Engineer: The binder covers a mostly helical, largely hydrophobic surface of an HTH arsR-type domain-containing protein.

The target sequence is: MQDAADDASELLKALANRHRLLILCQLIDGERSVGQLAEFLGIRDSTVSQHLALLRRDRIIAGRRDGQTIWYRIESEPARNVIAALYGSFCAV

The starting 64-residue minibinder is: SVDYEEGAKLSTDELIEYAKRMVKRPGITEEEDLLPLFVVALILSERGESYERVQRVVKEIKAA

Predicted structure:
């Protein structure tokens, strides 16, 4: 019980950033690269990479290497469920 | 900020009203503004609420 509540709190803190929220919005339907995410958000690749590192550390996303590109996807099912439920409220940019 | 553990103890109506108060606080950061909505979405999803219900509730809280 304690560990589950801690996991939920960590997940919610990781999601509670506008850039990280929008990144997850773009990943809901499939995999994206850093460049694609930076284009969607209108910010630098390096900034996106910093957010991806945080999401990856918390196991919210995972990367898959395909040639010279890393393709990111949502790995956490609780995160995916929260984002899917909130999609229409937050994911319209 | 809304604590998941505290929110999970509330009835659905109590949770919604609590979240409305949290998003209305003066001086709250963008990240603090988002957290109550995520807490509500997660808790209601765990309670088996329909996708459509969770979306409507979150929209209601944002509009408060």
């Amino acid at each position: 019980m304690q560990d589950a509540a801690d996991d939920a709190s960590e997940l919610l803190k990781a999601l509670a950033n506008r850039h990280r929220l929008l990144i997850l919005c773009q990943l809901i339907d499939g995999e994206r690269s850093v460049g694609q995410l930076a284009e969607f958000l209108g910010i630098r690749d390096s900034t996106v990479s910093q957010h991806l590192a945080l999401l990856r550390r918390d196991r919210i996303i995972a990367g898959r290497r395909d040639g010279q590109t890393i393709w990111y996807r949502i790995e956490s099912e609780p995160a995916r469920n929260v984002i899917a439920a909130l999609y229409g409220s937050f994911c319209a940019v | 900020s809304v604590d998941y553990e505290e929110g999970a103890k509330l009835s659905t109506d109590e949770l919604i009203e609590y979240a409305k108060r949290m998003v209305k606080r003066p001086g709250i950061t963008e990240e603090e503004d988002l957290l109550p909505l995520f807490v509500v979405a997660l808790i209601l999803s765990e309670r088996g609420e329909s996708y459509e219900r969770v979306q409507r509730v979150v929209k209601e809280i944002k509009a408060a």

How do they meet?

Analyst: Binder helix 3 lies across target L12, L15, L21, V82, L86 and F90. Helix 1 meets the target near A5 and A8, and helix 4 near A85 and S89. Every structure and binding outcome here is a computational prediction, not a measurement.

Engineer: The first step is L42V in helix 3, where leucine touches target A8 and V82. Is it predicted to improve on the start?

Analyst: No, it is a step backward. The variant has no reliable pose, though the shorter valine may reach this hydrophobic patch less well.

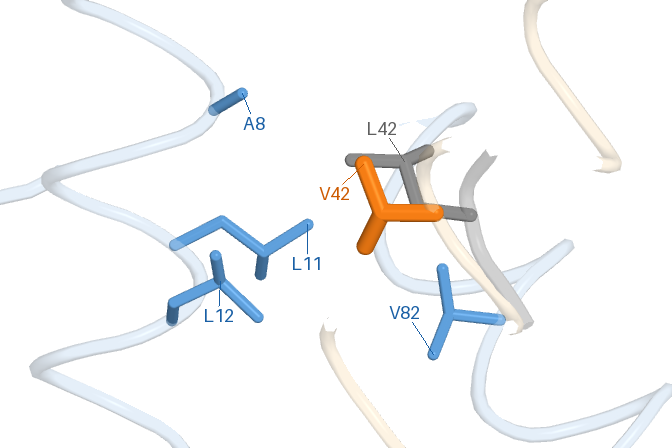
L42V near target A8, L12 and V82, with the old side chain gray, the new one orange and target residues blue. These views use one predicted model apiece and draw its polar contacts as dashes; some don't hold up in repeat predictions, and the text doesn't count them.

Engineer: Binder A41, also in helix 3, rests against target L86. With A41W, should we expect improvement?

Analyst: No, expect a decline. The placement is uncertain, but tryptophan is plausibly too bulky here.

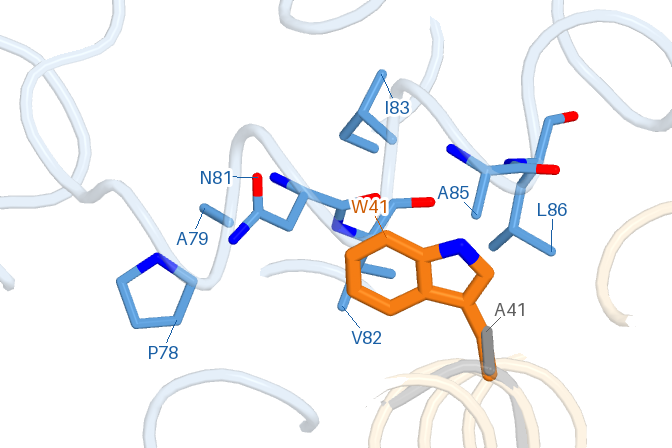
A41W laid onto the earlier pose, near target V82, A85 and L86.

Engineer: In helix 4, K62 hydrogen-bonds to the backbone of target S89. How do you rate K62T?

Analyst: Neutral, most likely, so the start remains the current lead. No dependable pose emerges, but the tie suggests that this bond contributes little.

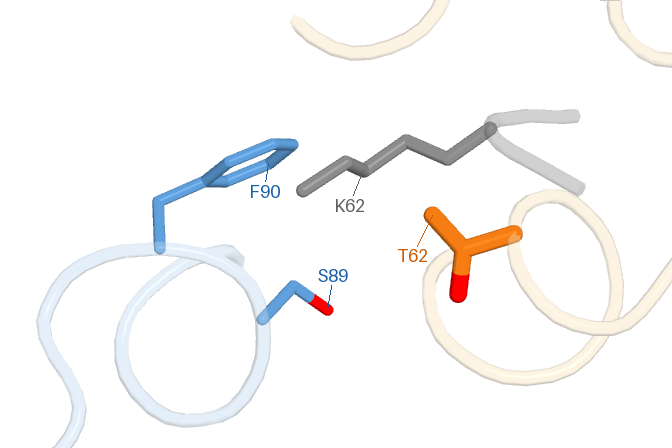
K62T beside target S89 and F90.

Engineer: Binder F38, in helix 3, contacts target L15, L21, L86 and F90. Does F38E gain or lose affinity?

Analyst: It loses predicted affinity. Its contacts are unresolved, though burying a charge among hydrophobic side chains is probably costly.

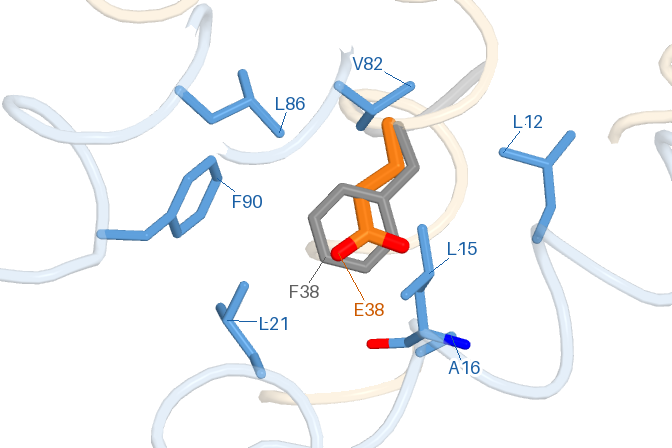
F38E laid onto the earlier pose, among target L15, L21, L86 and F90.

Engineer: L42F replaces the leucine against target A8 and V82 with a ring. Which way does binding move?

Analyst: Neither way in the predictions, so leucine stays. The pose is doubtful, but this position may tolerate a larger hydrophobic group better than a smaller one.

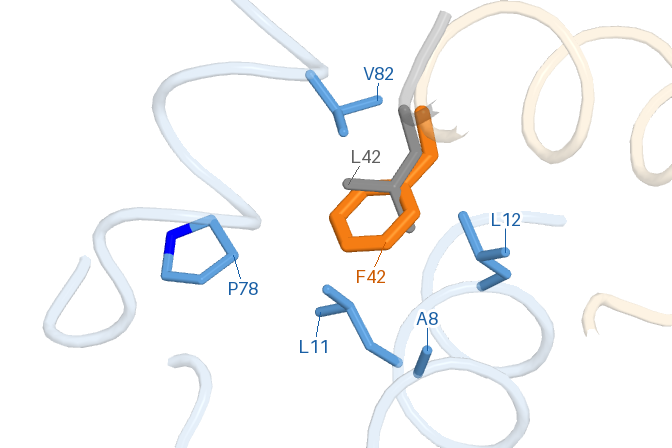
L42F near target A8, L11, L12 and V82.

Engineer: F38L removes the ring that meets target L15, L21, L86 and F90. Does it lose affinity?

Analyst: No, predicted affinity rises greatly, and this becomes the current lead. Leucine keeps target L15 and L21, adds A16 and gives up L86 and F90, while binder V39 leaves target L12. A smaller, still hydrophobic side chain may let helix 3 seat better.

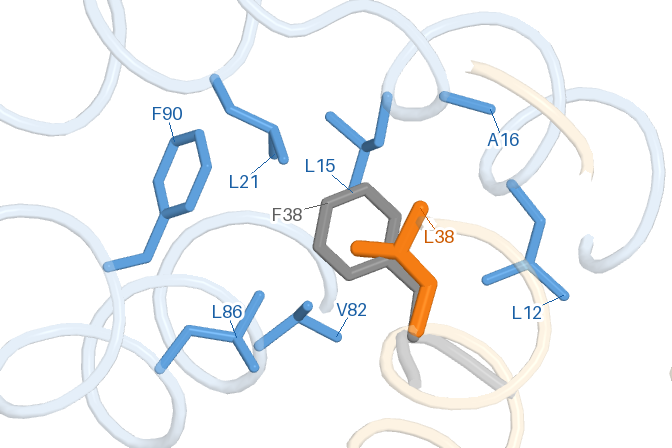
F38L among target L15, A16, L21, L86 and F90.

Engineer: In helix 3, E30 lies against target R18, forming a salt bridge and a hydrogen bond to its backbone. Is E30L a predicted improvement on the current lead?

Analyst: No, a setback. Leucine still touches target R18 but makes neither polar interaction, which probably explains the drop.

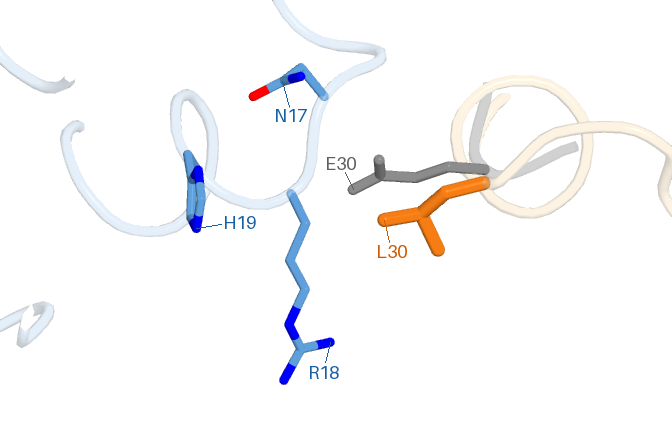
E30L beside target N17, R18 and H19.

Engineer: In helix 4, Y51 now touches target N81 and A84, hydrogen-bonding to the former. Should we expect Y51V to help?

Analyst: Yes, improvement is expected, and it joins F38L in the current lead. Valine retains only the contact with target A84. A compact side chain may fit more easily, but the contacts alone do not explain the gain.

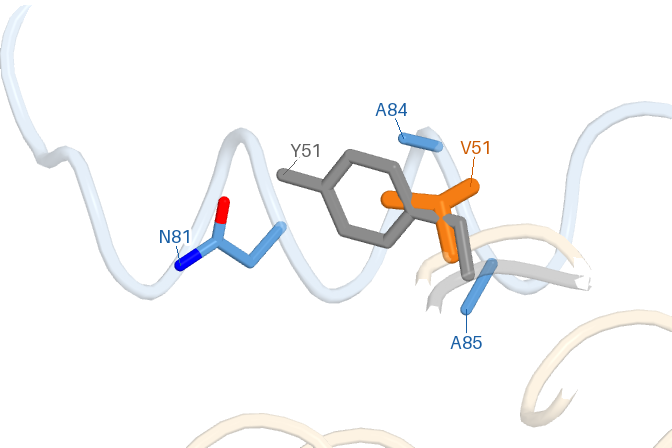
Y51V near target N81, A84 and A85.

Engineer: In helix 1, Y4 spans target A5, A8 and L12. Rate Y4K for binding.

Analyst: Very harmful, most likely. Lysine reaches only target A8, and binder E5 loses target A5. Binder E30 gains contact with target N17 and a hydrogen bond to the R18 backbone, but these apparently cannot replace a ring covering a nonpolar patch.

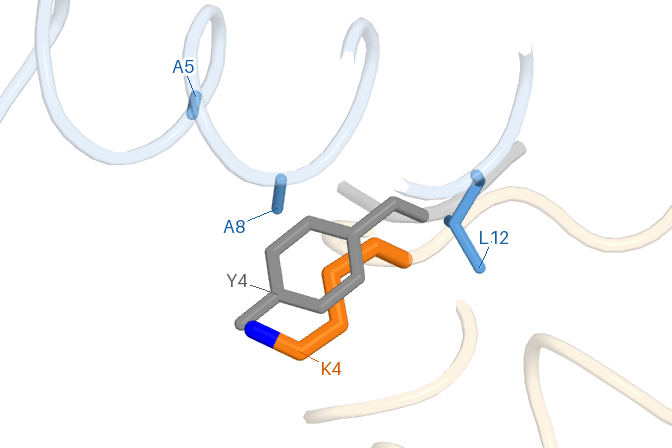
Y4K beside target A5, A8 and L12.

Engineer: In the current lead, E30 simply rests against target R18. Does E30M gain or lose affinity?

Analyst: It is predicted to lose affinity. Methionine keeps that contact, and binder E31 picks up target N17. Glutamate's negative charge may matter near arginine even without a modelled salt bridge.

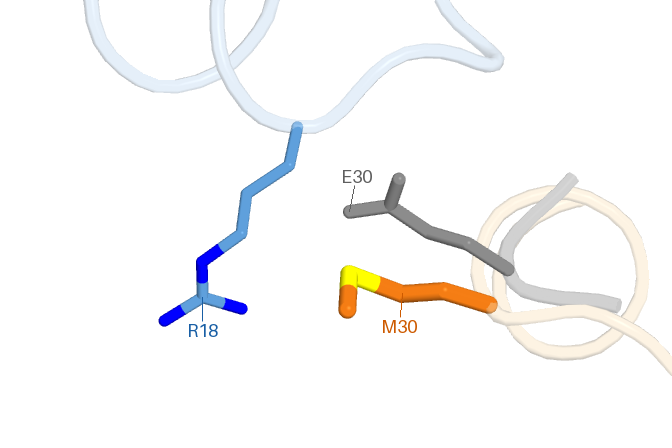
E30M beside target R18.

Engineer: E30W puts a large ring in place of that same glutamate by target R18. In which direction does binding go?

Analyst: Downward, as computed. Tryptophan reaches target R18, L21 and F90. Binder L38 gains target L86, while binder L34 loses target N17. The added hydrophobic contact seemingly fails to make up for the missing charge.

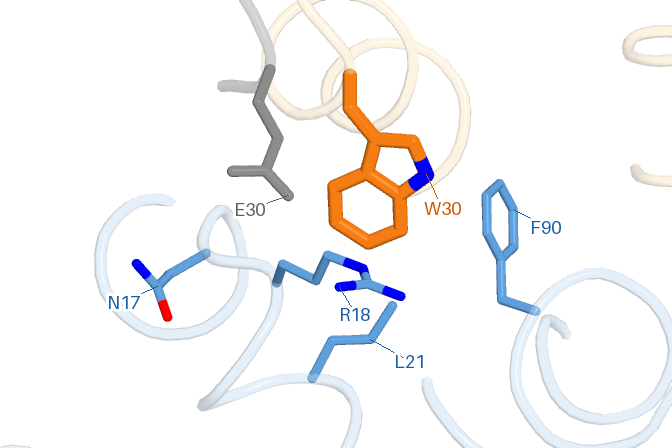
E30W among target N17, R18, L21 and F90.

Engineer: Binder L38 now sits against target L15 and A16. Does L38I lose affinity?

Analyst: Yes, a loss is predicted. Isoleucine keeps both contacts and adds target L12, but binder L42 loses target A8. Branching next to the backbone may shift how the helix sits, even at the same side-chain size.

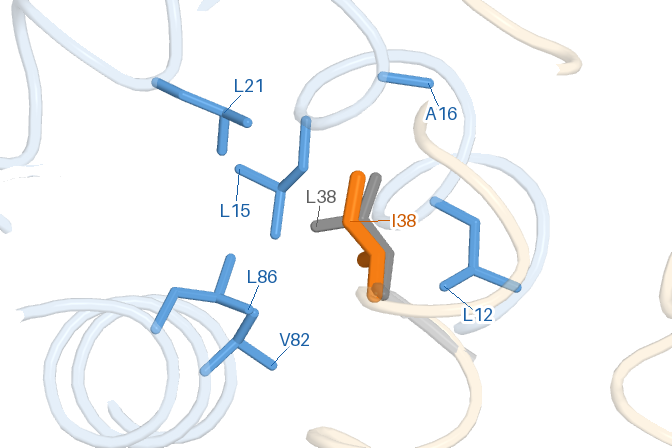
L38I among target L12, L15 and A16.

Engineer: In helix 3, L37 only grazes target L86. Is L37F predicted to be an improvement?

Analyst: Yes, and it is carried into the current lead. Phenylalanine meets target F90, as binder V58 now does too, although binder L34 loses target L21. Packing between the two aromatic rings probably makes better use of this position.

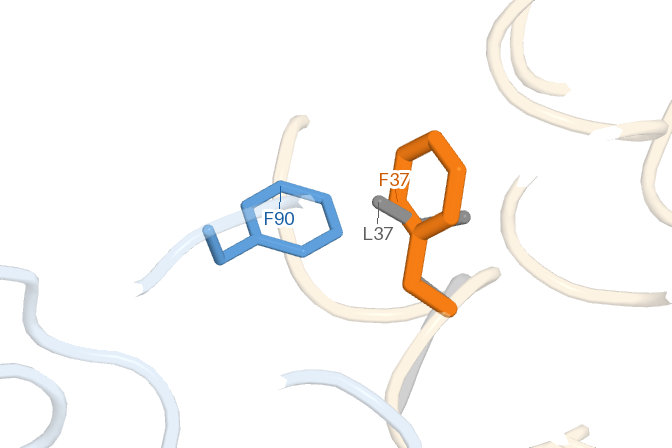
L37F beside target F90.

Engineer: In helix 1, E5 touches target A5. If E5R reverses its charge, should we expect improvement?

Analyst: No, expect no meaningful change, so glutamate stays. Arginine keeps target A5 and forms salt bridges with target D3 and D6, while binder V39 regains target L12. Such bridges may barely repay the cost of shedding water and ordering a flexible side chain.

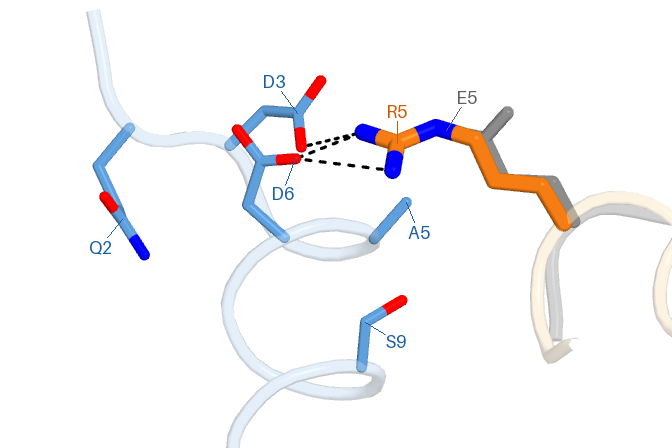
E5R near target D3, A5 and D6.

Engineer: In helix 3, L34 contacts target A16, N17, R18 and F90. How does L34P rate?

Analyst: Strongly harmful, most likely. Proline touches only target A16 and L21. Binder L38 and V39 gain contacts, but binder E30, E31 and V58 lose target R18, A16 and F90, respectively. Proline lacks the backbone hydrogen-bond donor a helix uses, so distortion may compound the loss of leucine.

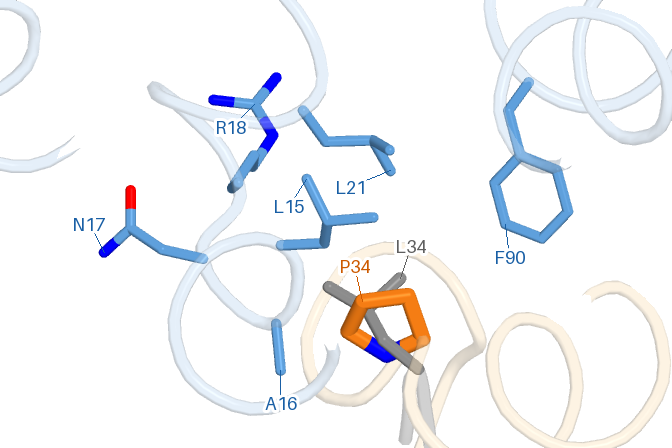
L34P among target A16, N17, R18, L21 and F90.

Engineer: Binder A41 now lies against target V82. Does A41M gain or lose affinity?

Analyst: Predicted affinity falls sharply. Methionine reaches target V82, A85 and L86, and binder L34 gains target L21, but binder L34 and V58 both lose target F90. As with tryptophan, extra bulk may wedge the surfaces apart.

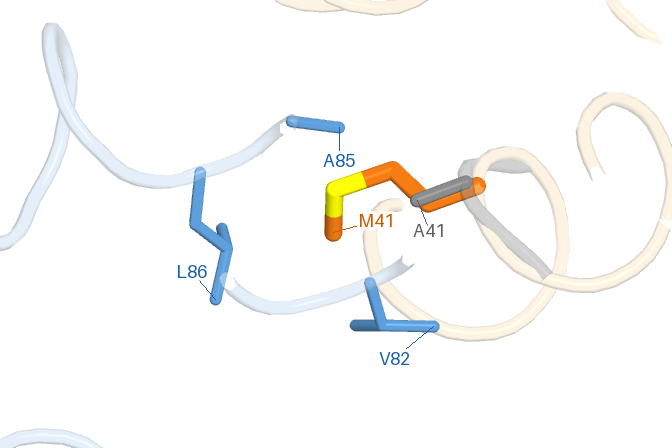
A41M beside target V82, A85 and L86.

Engineer: L38A trims the leucine against target L15 and A16 to a methyl group. Which way does binding change?

Analyst: Steeply downward in the predictions. Alanine only brushes target L12, L15 and V82. Binder V39 gains target L12, but binder E30 loses target R18, and binder L34 loses target A16 and N17. An underfilled site probably loosens the neighbouring contacts.

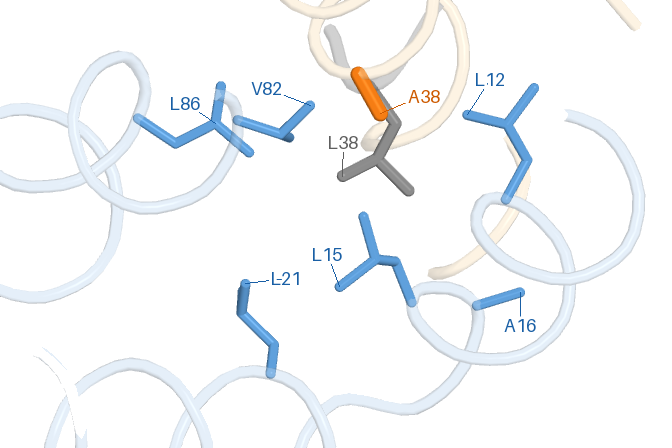
L38A among target L12, L15, A16 and V82.

Engineer: In helix 4, Q55 touches target A85 and hydrogen-bonds to the backbone of target A84. Does Q55I lose affinity?

Analyst: Yes, a large loss is predicted. There is no trustworthy pose to inspect, but isoleucine's side chain cannot form that bond, which may help position helix 4.

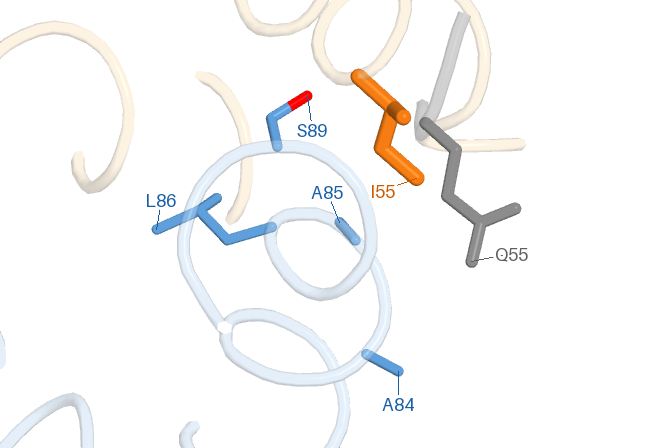
Q55I laid onto the earlier pose, near target A84 and A85.

Engineer: Which design ranks best overall?

Analyst: The one carrying F38L, Y51V and L37F. It ranks far above the start, and its interface is predicted with confidence.

Its sequence is: SVDYEEGAKLSTDELIEYAKRMVKRPGITEEEDLLPFLVVALILSERGESVERVQRVVKEIKAA

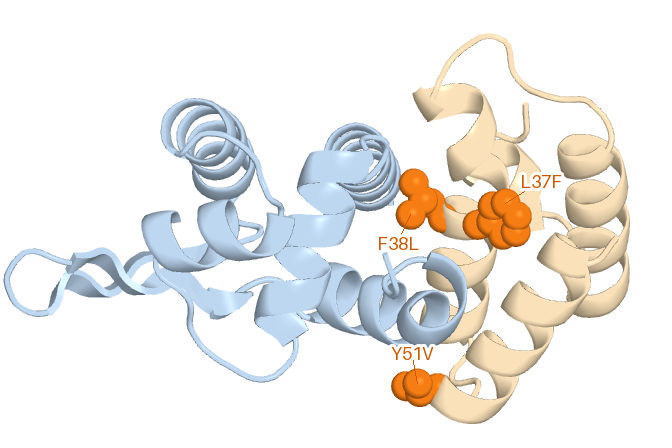
The whole final complex, with the target pale blue, the binder pale orange and the side chains from L37F, F38L and Y51V as orange spheres.

Engineer: What does this target want from a binder?

Analyst: The predictions favor a closely fitted hydrophobic face on helix 3. That means binder L34 against the target's A16 to R18 stretch, an aromatic ring at 37 against target F90, and leucine at 38 against target L15 and A16. Beside target V82, they favor a small alanine at binder position 41 and leucine at 42, where phenylalanine ties but with an uncertain pose.

Around that face, they favor binder Y4 over target A5, A8 and L12, and binder E30 beside target R18. In helix 4, they prefer a compact V51 against target A84, with binder Q55 hydrogen-bonding to that residue's backbone.

On the binder, they argue against bulk at 41, proline at 34, valine at 42, lysine at 4 and hydrophobic replacements at 30 or 55. Position 38 is especially selective, with charged, aromatic, beta-branched and very small side chains all ranking below leucine. Extra contacts alone do not ensure better predicted binding, since a side chain that touches more can cost its neighbours their fit.